Scientist: How does a nanobody grip a surface that mixes hydrophobic side chains with serines, charged groups and backbone, spread over helices, a strand and loops? That is the problem posed by this site on a bacterial cytokinin riboside 5'-monophosphate phosphoribohydrolase.

The target sequence is: MSLVTVGAELLSAKERLQNFKNNVTIFGSARIQESDPIYTDAYRLGKELSNAGYNVFTGGGPGIMSASNKGSYEGKSKSIGLNIELPNEQSSNPYLDENITFNYFFSRKVMLVKYSSACIYFPGGYGTADELMEVLTLMQTRKMNKVPIILYDSKFWSSLLSWIEQTVDKSYVNREHFELIKVVDSIEEIMTIVESEVCL

The starting nanobody is: EVQLVESGGGQVETGGSLRLSCQASGSLGPLIKVAWFRQRPGKEREFVATITFLGSSITYGSSVKGRFTISRDNAKSTVYLQMNSLKPEDTAVYYCYAVYENHESWGQGTQVTVSS

Co-folded model of the target and the binder:
Amino acid sequence: MSLVTVGAELLSAKERLQNFKNNVTIFGSARIQESDPIYTDAYRLGKELSNAGYNVFTGGGPGIMSASNKGSYEGKSKSIGLNIELPNEQSSNPYLDENITFNYFFSRKVMLVKYSSACIYFPGGYGTADELMEVLTLMQTRKMNKVPIILYDSKFWSSLLSWIEQTVDKSYVNREHFELIKVVDSIEEIMTIVESEVCL
Amino acid sequence: EVQLVESGGGQVETGGSLRLSCQASGSLGPLIKVAWFRQRPGKEREFVATITFLGSSITYGSSVKGRFTISRDNAKSTVYLQMNSLKPEDTAVYYCYAVYENHESWGQGTQVTVSS
């Protein structure tokens, strides 16, 4: 890994992304099939966000990312994918107005949130949880501006939220660090939060 | 499993007020969130208000924001929905919904009727 190559990759991404405003980043499982109702939810959200004037950022891959990008692509605003280059594998979904390919996961991880005005987390695995914990840590330590953090599907996230409550109860973190967390079960709730917190 | 019992529904004139109650069968402490949903005649169930206990986060549906207030009383294990400035379009069955670790519960619903 070359530090010069990493720096060049970050600067190139900055040049392409810095002028996109009012961006909403959507995270979720890469494994969700089109037949899953949650795919339909992500697609509808992407379309409603785009038609309301918000750009949609994802990791550019399949599943929730593809659904969200497809909805946004069909709407009035921009659909953006921040992809990862993988040997012997095509990771990009076909629903992108802008596609930026990273060689390094950590560069992609940084850029997924750097220009985001809101972060939305659909059900997912370790990668989705990793992105959530990164944003919580960055906001707790004031290394990122406070933005709404929206967890979609309260039952799915319930065990994680119970664990977070334990960390507060034991004073490992302060309760006010989580005042921006919204737990929702409908697209209408998401749109209400985004439109009130991310003014165009 | 947590059981939820709604009460406080009824008939009221346009511009009036009602207070709905959702009493949980145990302490509110294990709950992650409590929400109110409603189903208007011939419509799908829609979001009304949510209180998330972590971070004390409250969210209202756009049609009720400024008129409805969600609150809780831990001693009574109860979540309230104060509904002011009621309109005929607020006529619906109102449902209480709670989430706790790996579980969810719905109440049976309470009818609210707002007359012209």
């Amino acid at each position: 890994m070359s530090l010069v190559t990493v720096g060049a990759e970050l600067l190139s991404a900055k040049e392409r992304l810095q002028n996109f405003k009012n961006n909403v980043t959507i995270f979720g499982s890469a494994r969700i099939q089109e037949s899953d109702p949650i795919y339909t939810d992500a697609y509808r959200l992407g379309k409603e966000l785009s038609n309301a004037g918000y750009n949609v950022f994802t990791g550019g891959g399949p599943g929730i990312m593809s659904a969200s990008n497809k909805g946004s692509y069909e709407g009035k605003s921009k659909s953006i994918g921040l992809n990862i280059e993988l040997p012997n594998e095509q990771s990009s979904n076909p629903y992108l107005d802008e596609n930026i390919t990273f060689n390094y996961f950590f560069s992609r991880k940084v850029m997924l949130v750097k220009y985001s005005s809101a972060c939305i987390y659909f059900p997912g695995g370790y990668g989705t949880a990793d992105e959530l914990m990164e944003v919580l840590t960055l906001m707790q330590t004031r290394k990122m501006n406070k933005v709404p953090i929206i967890l979609y599907d309260s039952k799915f996230w319930s065990s994680l939220l119970s664990w977070i409550e334990q960390t507060v109860d034991k004073s490992y973190v302060n309760r006010e660090h989580f005042e921006l967390i919204k737990v929702v079960d409908s697209i209408e709730e998401i749109m209400t939060i985004v439109e009130s917190e991310v003014c165009l | 499993e947590v059981q939820l019992v709604e009460s406080g529904g009824g008939q009221v004139e346009t511009g009036g007020s009602l207070r709905l109650s959702c009493q949980a069968s145990g302490s509110l402490g294990p709950l992650i969130k409590v929400a109110w949903f409603r189903q208007r005649p011939g419509k799908e169930r829609e979001f009304v208000a949510t209180i998330t206990f972590l971070g004390s986060s409250i969210t209202y549906g756009s049609s009720v924001k400024g008129r409805f207030t969600i609150s809780r009383d831990n001693a009574k294990s109860t979540v309230y929905l104060q509904m002011n400035s009621l309109k005929p379009e607020d006529t619906a069955v109102y449902y209480c919904y709670a989430v706790y670790e790996n579980h969810e519960s719905w109440g049976q619903g309470t009818q609210v009727t707002v007359s012209s």

Colleague: All the structures and binding effects here are computed, and experiments would be needed to confirm them. Numbering is sequential along each chain, with no antibody scheme. Every substitution is in the nanobody, and every residue numbered above 150 belongs to the target.

Scientist: What does Ser57Gly/Tyr97Phe/Tyr100Leu do to the starting design?

Colleague: Ser57 in CDR2 hydrogen bonds to the target's Lys182. In CDR3, Tyr97 grazes Ser154 and Asp185, and Tyr100 grazes Ser158. Predicted affinity decreases sharply, and no reliable binding pose emerges. Each substitution removes a hydroxyl, so lost polar contacts may matter, but none can be blamed individually.

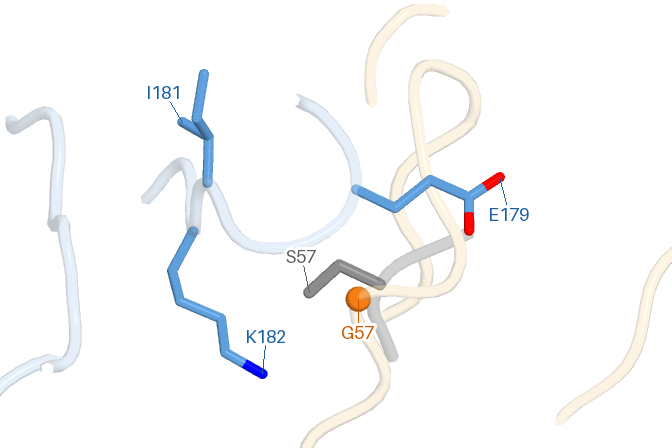
Ser57Gly near the target's Glu179, Ile181 and Lys182, with the old side chain gray, the new one orange and target residues blue. In every panel, a dashed line is a polar contact in that particular model; the text counts only contacts that most of the models share.

Scientist: And Glu101Gly, also on the starting design?

Colleague: Glu101 in CDR3 rests against the target's helical Ser159 and Ser162. The substitution is computed to be very unfavorable, leaving the nanobody's placement uncertain. Glycine probably both gives up that contact and loosens the loop.

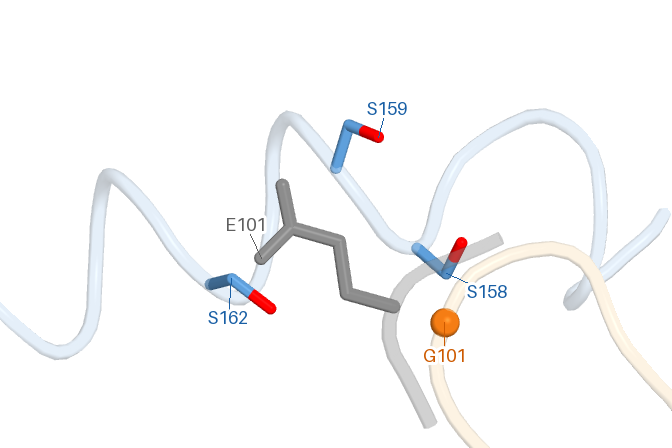
Glu101Gly beside the target's Ser158, Ser159 and Ser162.

Scientist: What about reversing a charge with Lys33Glu?

Colleague: Lys33 in CDR1 forms a salt bridge with the target's Asp185 and a hydrogen bond to the Val183 backbone. Predicted affinity decreases greatly, with no trustworthy pose. A carboxylate would likely be repelled by Asp185 and nearby Glu189, and it cannot donate a hydrogen bond to a backbone carbonyl.

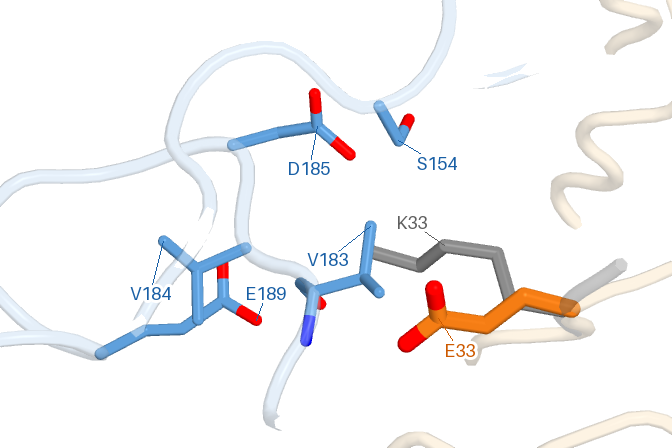
Lys33Glu, laid onto the earlier design's pose, near the target's Val183, Asp185 and Glu189.

Scientist: How does Thr52Leu fare?

Colleague: Thr52 in CDR2 lies against Val183 on the target's strand. Predicted affinity increases, and this becomes the best design so far. Leucine contacts both Ile181 and Val183, suggesting that a longer, nonpolar side chain covers this hydrophobic patch more fully. Elsewhere, Lys33 gains a hydrogen bond to Ser154, framework Phe47 gains a backbone hydrogen bond to Glu188, and Tyr97 settles against Asp185.

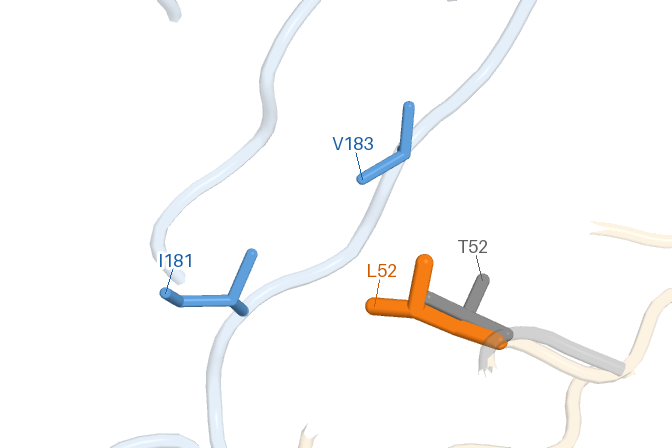
Thr52Leu beside the target's Ile181 and Val183.

Scientist: With Leu52 carried forward, what comes of Pro30Lys/Lys33Tyr/His103Asp?

Colleague: Pro30 in CDR1 has no lasting target contact, and His103 in CDR3 just brushes Lys155. Lys33 now bridges to both Asp185 and Glu189, besides bonding to Ser154 and the Val183 backbone. The combination is computed to be unfavorable. Lys30 pairs with Asp169 and Glu104 with Lys155, while Asp103 makes no steady contact. Tyr33 touches Ser154 and Val183 and hydrogen bonds to Glu189, but both salt bridges at that position disappear. Their loss plausibly outweighs the gains, though the three effects cannot be separated.

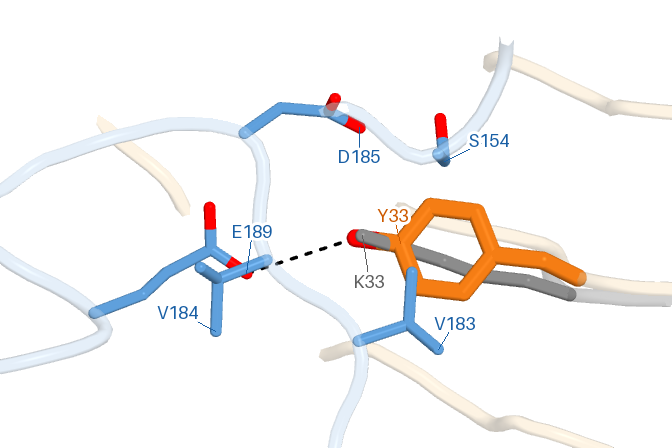
Lys33Tyr among the target's Ser154, Val183, Asp185 and Glu189.

Scientist: What happens with Phe53Tyr/Tyr97Lys/Glu104Pro?

Colleague: Phe53 in CDR2 skims the target's Glu165 and Arg175. In CDR3, Tyr97 lies against Asp185 and Glu104 against Lys155. There is a large decrease in predicted affinity, and the pose is unresolved. Lysine might seem a natural partner for Asp185, but it replaces an aromatic ring, while proline constrains the backbone. Either could disturb CDR3, and Tyr53 may also contribute.

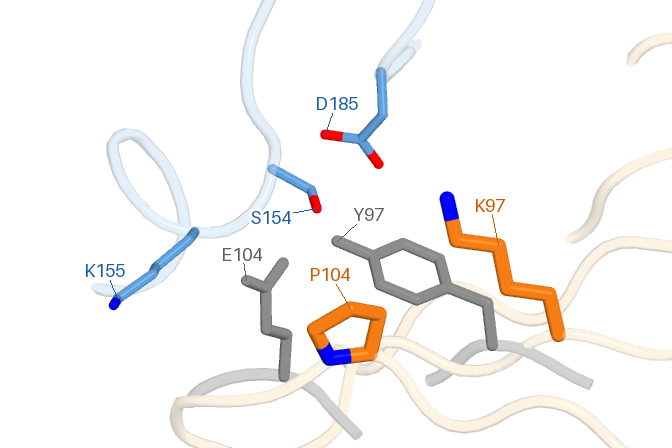
Tyr97Lys and Glu104Pro near the target's Ser154, Lys155 and Asp185.

Scientist: And Glu104Tyr by itself?

Colleague: The glutamate sits against the target's Lys155, and replacing it is computed to be unfavorable. Tyrosine keeps that contact, but the nanobody's Lys33 loses its hydrogen bond to Ser154. A negative charge near Lys155 may be useful even without a steady salt bridge.

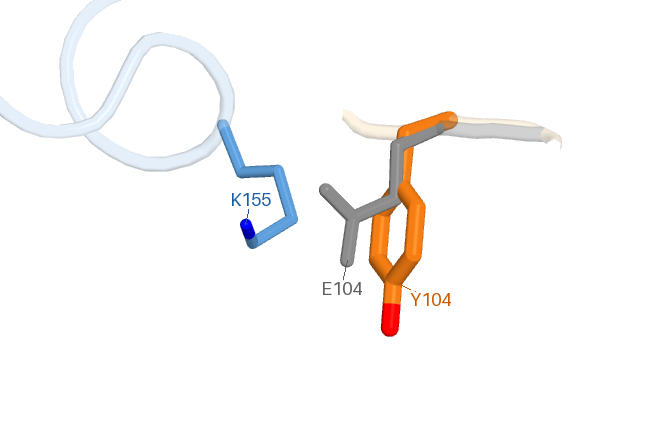
Glu104Tyr beside the target's Lys155.

Scientist: What does Leu52Trp do?

Colleague: Leu52 covers the target's Ile181 and Val183. With tryptophan, predicted affinity decreases steeply and no dependable pose is found. The likely explanation is limited room: the patch accepts the step from threonine to leucine, but a rigid double ring is too bulky.

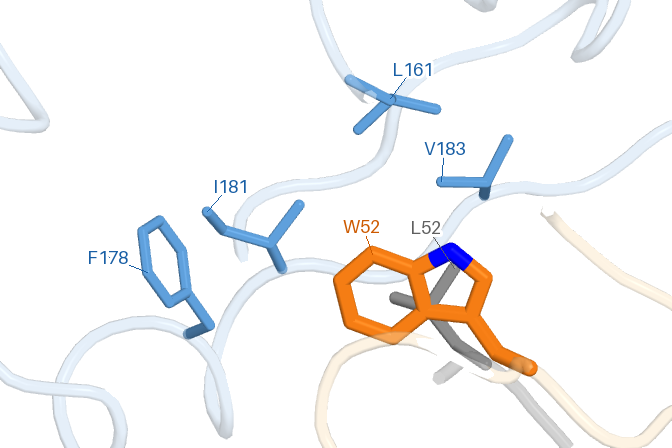
Leu52Trp near the target's Leu161, Phe178, Ile181 and Val183.

Scientist: How about Leu54Phe, further along CDR2?

Colleague: Leu54 nestles against the target's Ile164, Glu165 and Phe178. Predicted affinity is essentially unchanged, so leucine stays. The ring keeps Ile164 and Phe178 and reaches Leu161 and Ile181, but Leu52 loses its contact with Ile181, and Lys33 no longer packs against Val183. The extra bulk seems to gain contacts at its neighbors' expense.

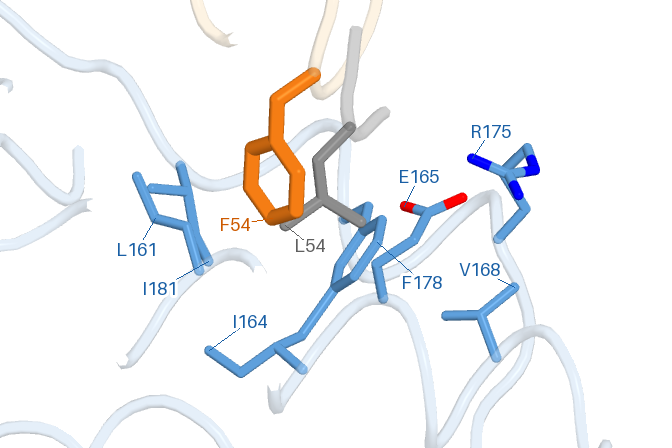
Leu54Phe among the target's Leu161, Ile164, Phe178 and Ile181.

Scientist: What is the effect of Val99Gln?

Colleague: Val99 in CDR3 sits against the target's Ser154. Glutamine is computed to be strongly unfavorable, without a credible pose. Although it could in principle hydrogen bond to serine, a longer polar side chain may fit poorly where compact valine sits.

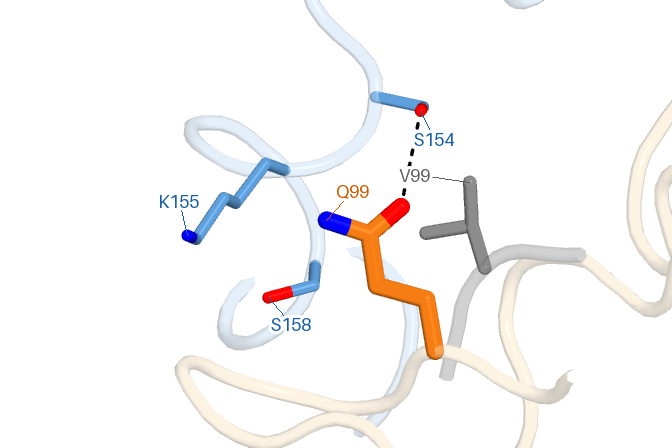
Val99Gln near the target's Ser154, Lys155 and Ser158.

Scientist: And Phe53Ile?

Colleague: Phe53 has only glancing contact with the target's Glu165 and Arg175. The computed effect is about neutral, and the substitution is not kept. Isoleucine makes no lasting target contact, the nanobody's Ile32 trades Ser158 for Ser162, and Phe47 loses its backbone bond to Glu188. Position 53 appears to contribute little in this design.

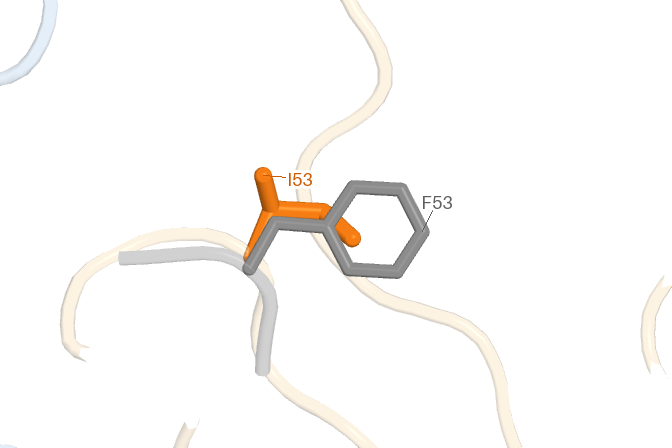
Phe53Ile, with no target residue close enough to be drawn.

Scientist: What about Ile32Phe in CDR1?

Colleague: Ile32 leans on Ser158 and Leu161 of the target's helix. Predicted affinity decreases dramatically, and the binding arrangement becomes uncertain. Both side chains are hydrophobic, so shape is the likelier problem: a flat ring may not fit against the helix as branched isoleucine does.

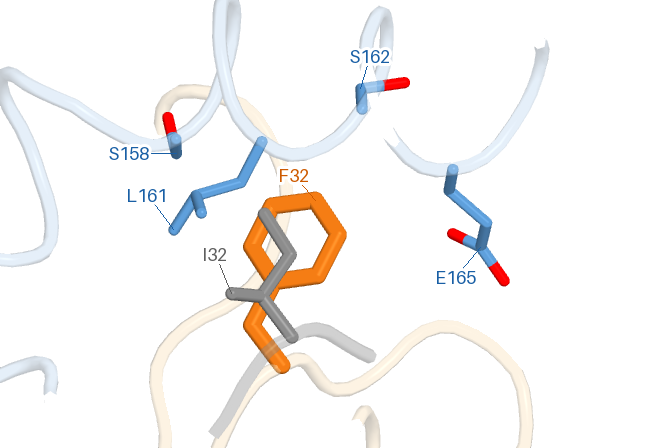
Ile32Phe beside the target's Ser158, Leu161, Ser162 and Glu165.

Scientist: How does Ile32Leu/Tyr100Trp/Glu104Arg compare?

Colleague: Ile32 has those same helix contacts, Tyr100 just reaches Ser158, and Glu104 adjoins Lys155. Together the substitutions are computed to be highly unfavorable, and no convincing pose results. Arginine would put a positive charge beside the target's lysine, but the altered branching at position 32 or the larger ring at position 100 could also be responsible.

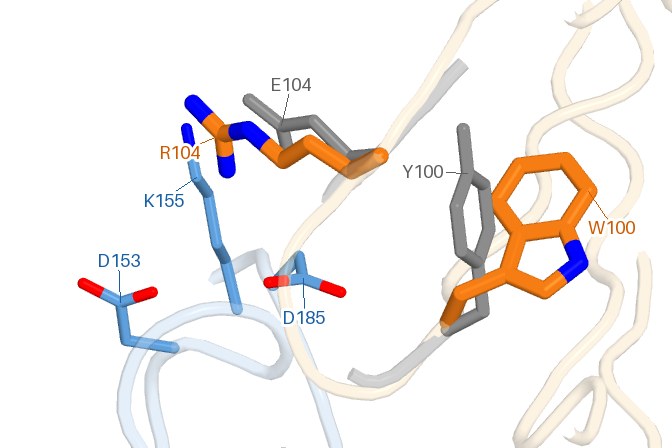
Glu104Arg and Tyr100Trp, laid onto the earlier design's pose, near the target's Asp153, Lys155 and Asp185.

Scientist: What does Lys33Arg do?

Colleague: Lys33 bridges to the target's Asp185 and Glu189, hydrogen bonds to Ser154 and the Val183 backbone, and rests on Val183. Arginine is computed to be favorable, giving a new best design so far, with Leu52 and Arg33. It retains all those interactions and adds contact with Val184. Its broad guanidinium group probably serves several hydrogen-bond acceptors at once more easily, while preserving the positive charge.

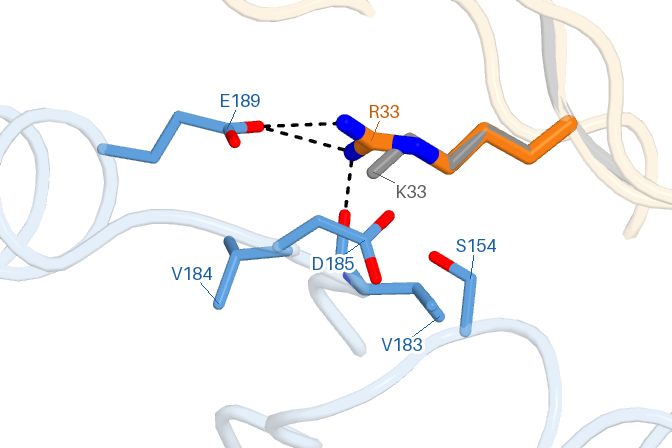
Lys33Arg among the target's Ser154, Val183, Val184, Asp185 and Glu189.

Scientist: What does Leu54Phe do now that Arg33 is present?

Colleague: Here Leu54 contacts the target's Ile164 and Phe178. This time predicted affinity decreases. The ring lies against Leu161 and Glu165 instead, and Leu52 again loses Ile181. Phenylalanine apparently disturbs its neighbor in both backgrounds, but here it also gives up leucine's hydrophobic partners, which may explain the different outcome.

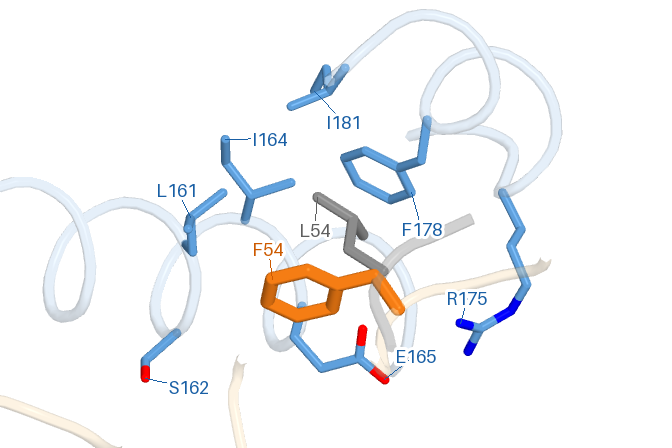
Leu54Phe near the target's Leu161, Ile164, Glu165 and Phe178.

Scientist: And the combination Arg33Leu/Leu54Phe/Glu104Asp?

Colleague: Arg33 holds its network around the target's Asp185 and Glu189, Leu54 touches Ile164 and Phe178, and Glu104 touches Lys155. This design is computed to be unfavorable relative to the best design so far. Asp104 forms a salt bridge with Lys155, and Phe54 contacts Leu161, Glu165 and Phe178, with a backbone hydrogen bond to Arg175. Leu33 still touches Ser154 and Val183 but makes none of arginine's polar interactions, and Tyr97 loses Asp185. The missing network is a plausible cost, although Phe54 alone already lowers predicted affinity.

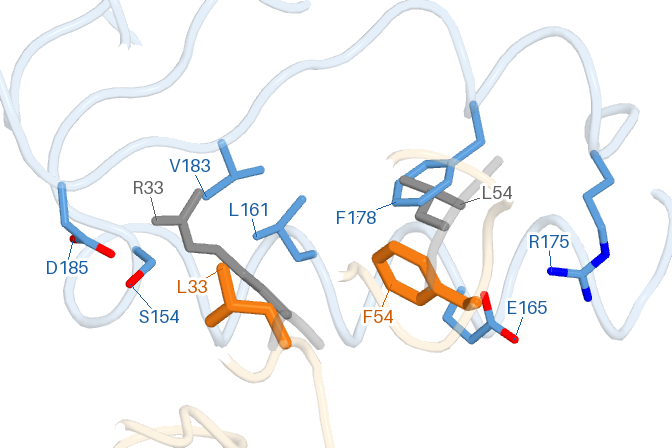
Leu54Phe and Arg33Leu near the target's Leu161, Phe178, Val183 and Asp185.

Scientist: What comes of Leu52Phe/Leu54Asn/Val99Ile?

Colleague: Leu52 lies on the target's Ile181 and Val183, Leu54 on Ile164 and Phe178, and Val99 on Ser154. Predicted affinity decreases severely, with no pose that can be relied on. Crowding at position 52 would agree with the tryptophan result, but asparagine also brings a polar group to a hydrophobic patch, and isoleucine adds bulk at position 99. The cause could be any of them.

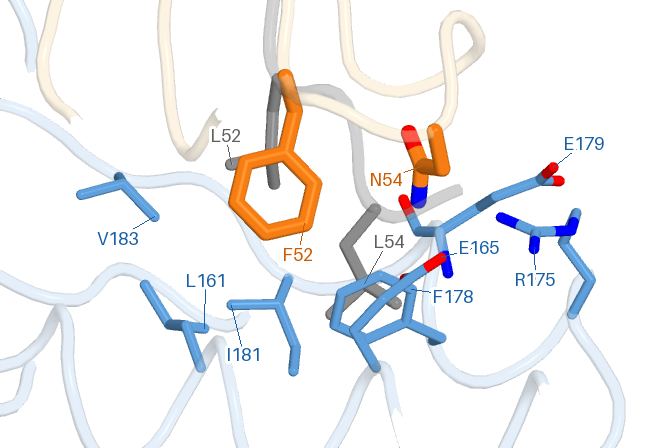
Leu54Asn and Leu52Phe near the target's Leu161, Phe178, Ile181 and Val183.

Scientist: How does Pro30Ser/Gly55Asn/Asn102Pro fare?

Colleague: Pro30 has no stable target contact, and Gly55 in CDR2 only brushes Arg175, Phe178 and Glu179. Asn102 in CDR3 hydrogen bonds to Ser159 and, through its backbone, to Ser158. Predicted affinity increases, and all three substitutions are kept. Asn55 hydrogen bonds to the target backbone at Phe178, Glu179 and Ile181, while Leu54 gains a backbone bond to Arg175 and Glu101 gains contact with Ser158. Ser30 grazes Ser162, and Pro102 gives up asparagine's bonds, lightly touching Lys155 and Ser158. An amide satisfying exposed backbone is an attractive explanation, but proline might also steady CDR3, and no design separates them.

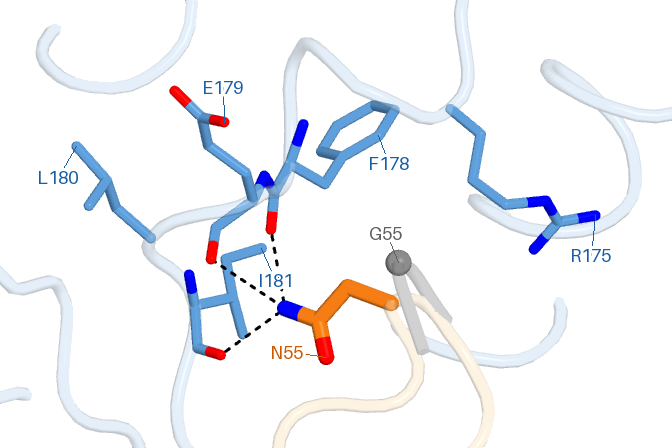
Gly55Asn beside the target's Arg175, Phe178, Glu179 and Ile181.

Scientist: Which design is best overall?

Colleague: That one, which carries Pro30Ser/Lys33Arg/Thr52Leu/Gly55Asn/Asn102Pro. Its predicted affinity is far higher than that of the start, though confidence in the modelled interface is only moderate.

Its sequence is: EVQLVESGGGQVETGGSLRLSCQASGSLGSLIRVAWFRQRPGKEREFVATILFLNSSITYGSSVKGRFTISRDNAKSTVYLQMNSLKPEDTAVYYCYAVYEPHESWGQGTQVTVSS

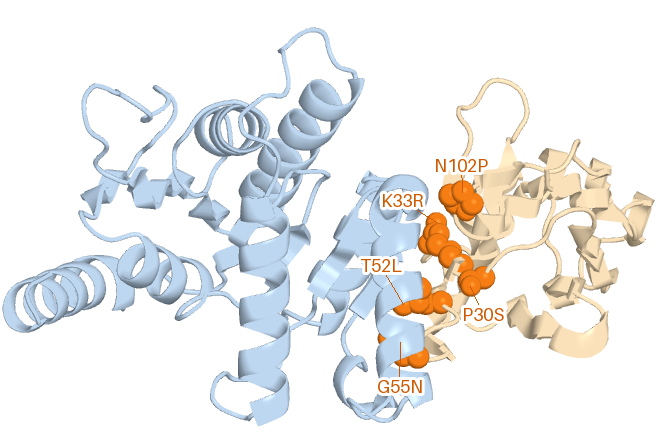
The whole final complex, with the target pale blue, the nanobody pale orange and side chains that differ from the start as orange spheres.

Scientist: So what does this target want from a binder?

Colleague: The predictions favor a positive hydrogen-bond donor at position 33, preferably arginine, facing the target's Asp185, Glu189 and Val183 backbone. Around it they favor moderately sized aliphatic side chains: Leu52 on Ile181 and Val183, Leu54 on Ile164 and Phe178, Ile32 on Ser158 and Leu161, and Val99 on Ser154. They also support keeping Glu101 against the helix serines and an acidic residue at position 104 near Lys155. Asn55 along the target backbone, Ser57 at Lys182 and Tyr97 at Asp185 complete the polar contacts, though their individual value is not isolated.

The predictions argue against a negative charge at position 33, large rings at 32 or 52, glutamine at 99 and glycine at 101, and phenylalanine at 54 offers no gain. Like charges remain close, with the nanobody's Glu46 near Glu188 and Glu104 near Asp185, and their cost is unknown. Overall, the predictions favor side chains that fill the hydrophobic patches without crowding them and that preserve the charged network at position 33.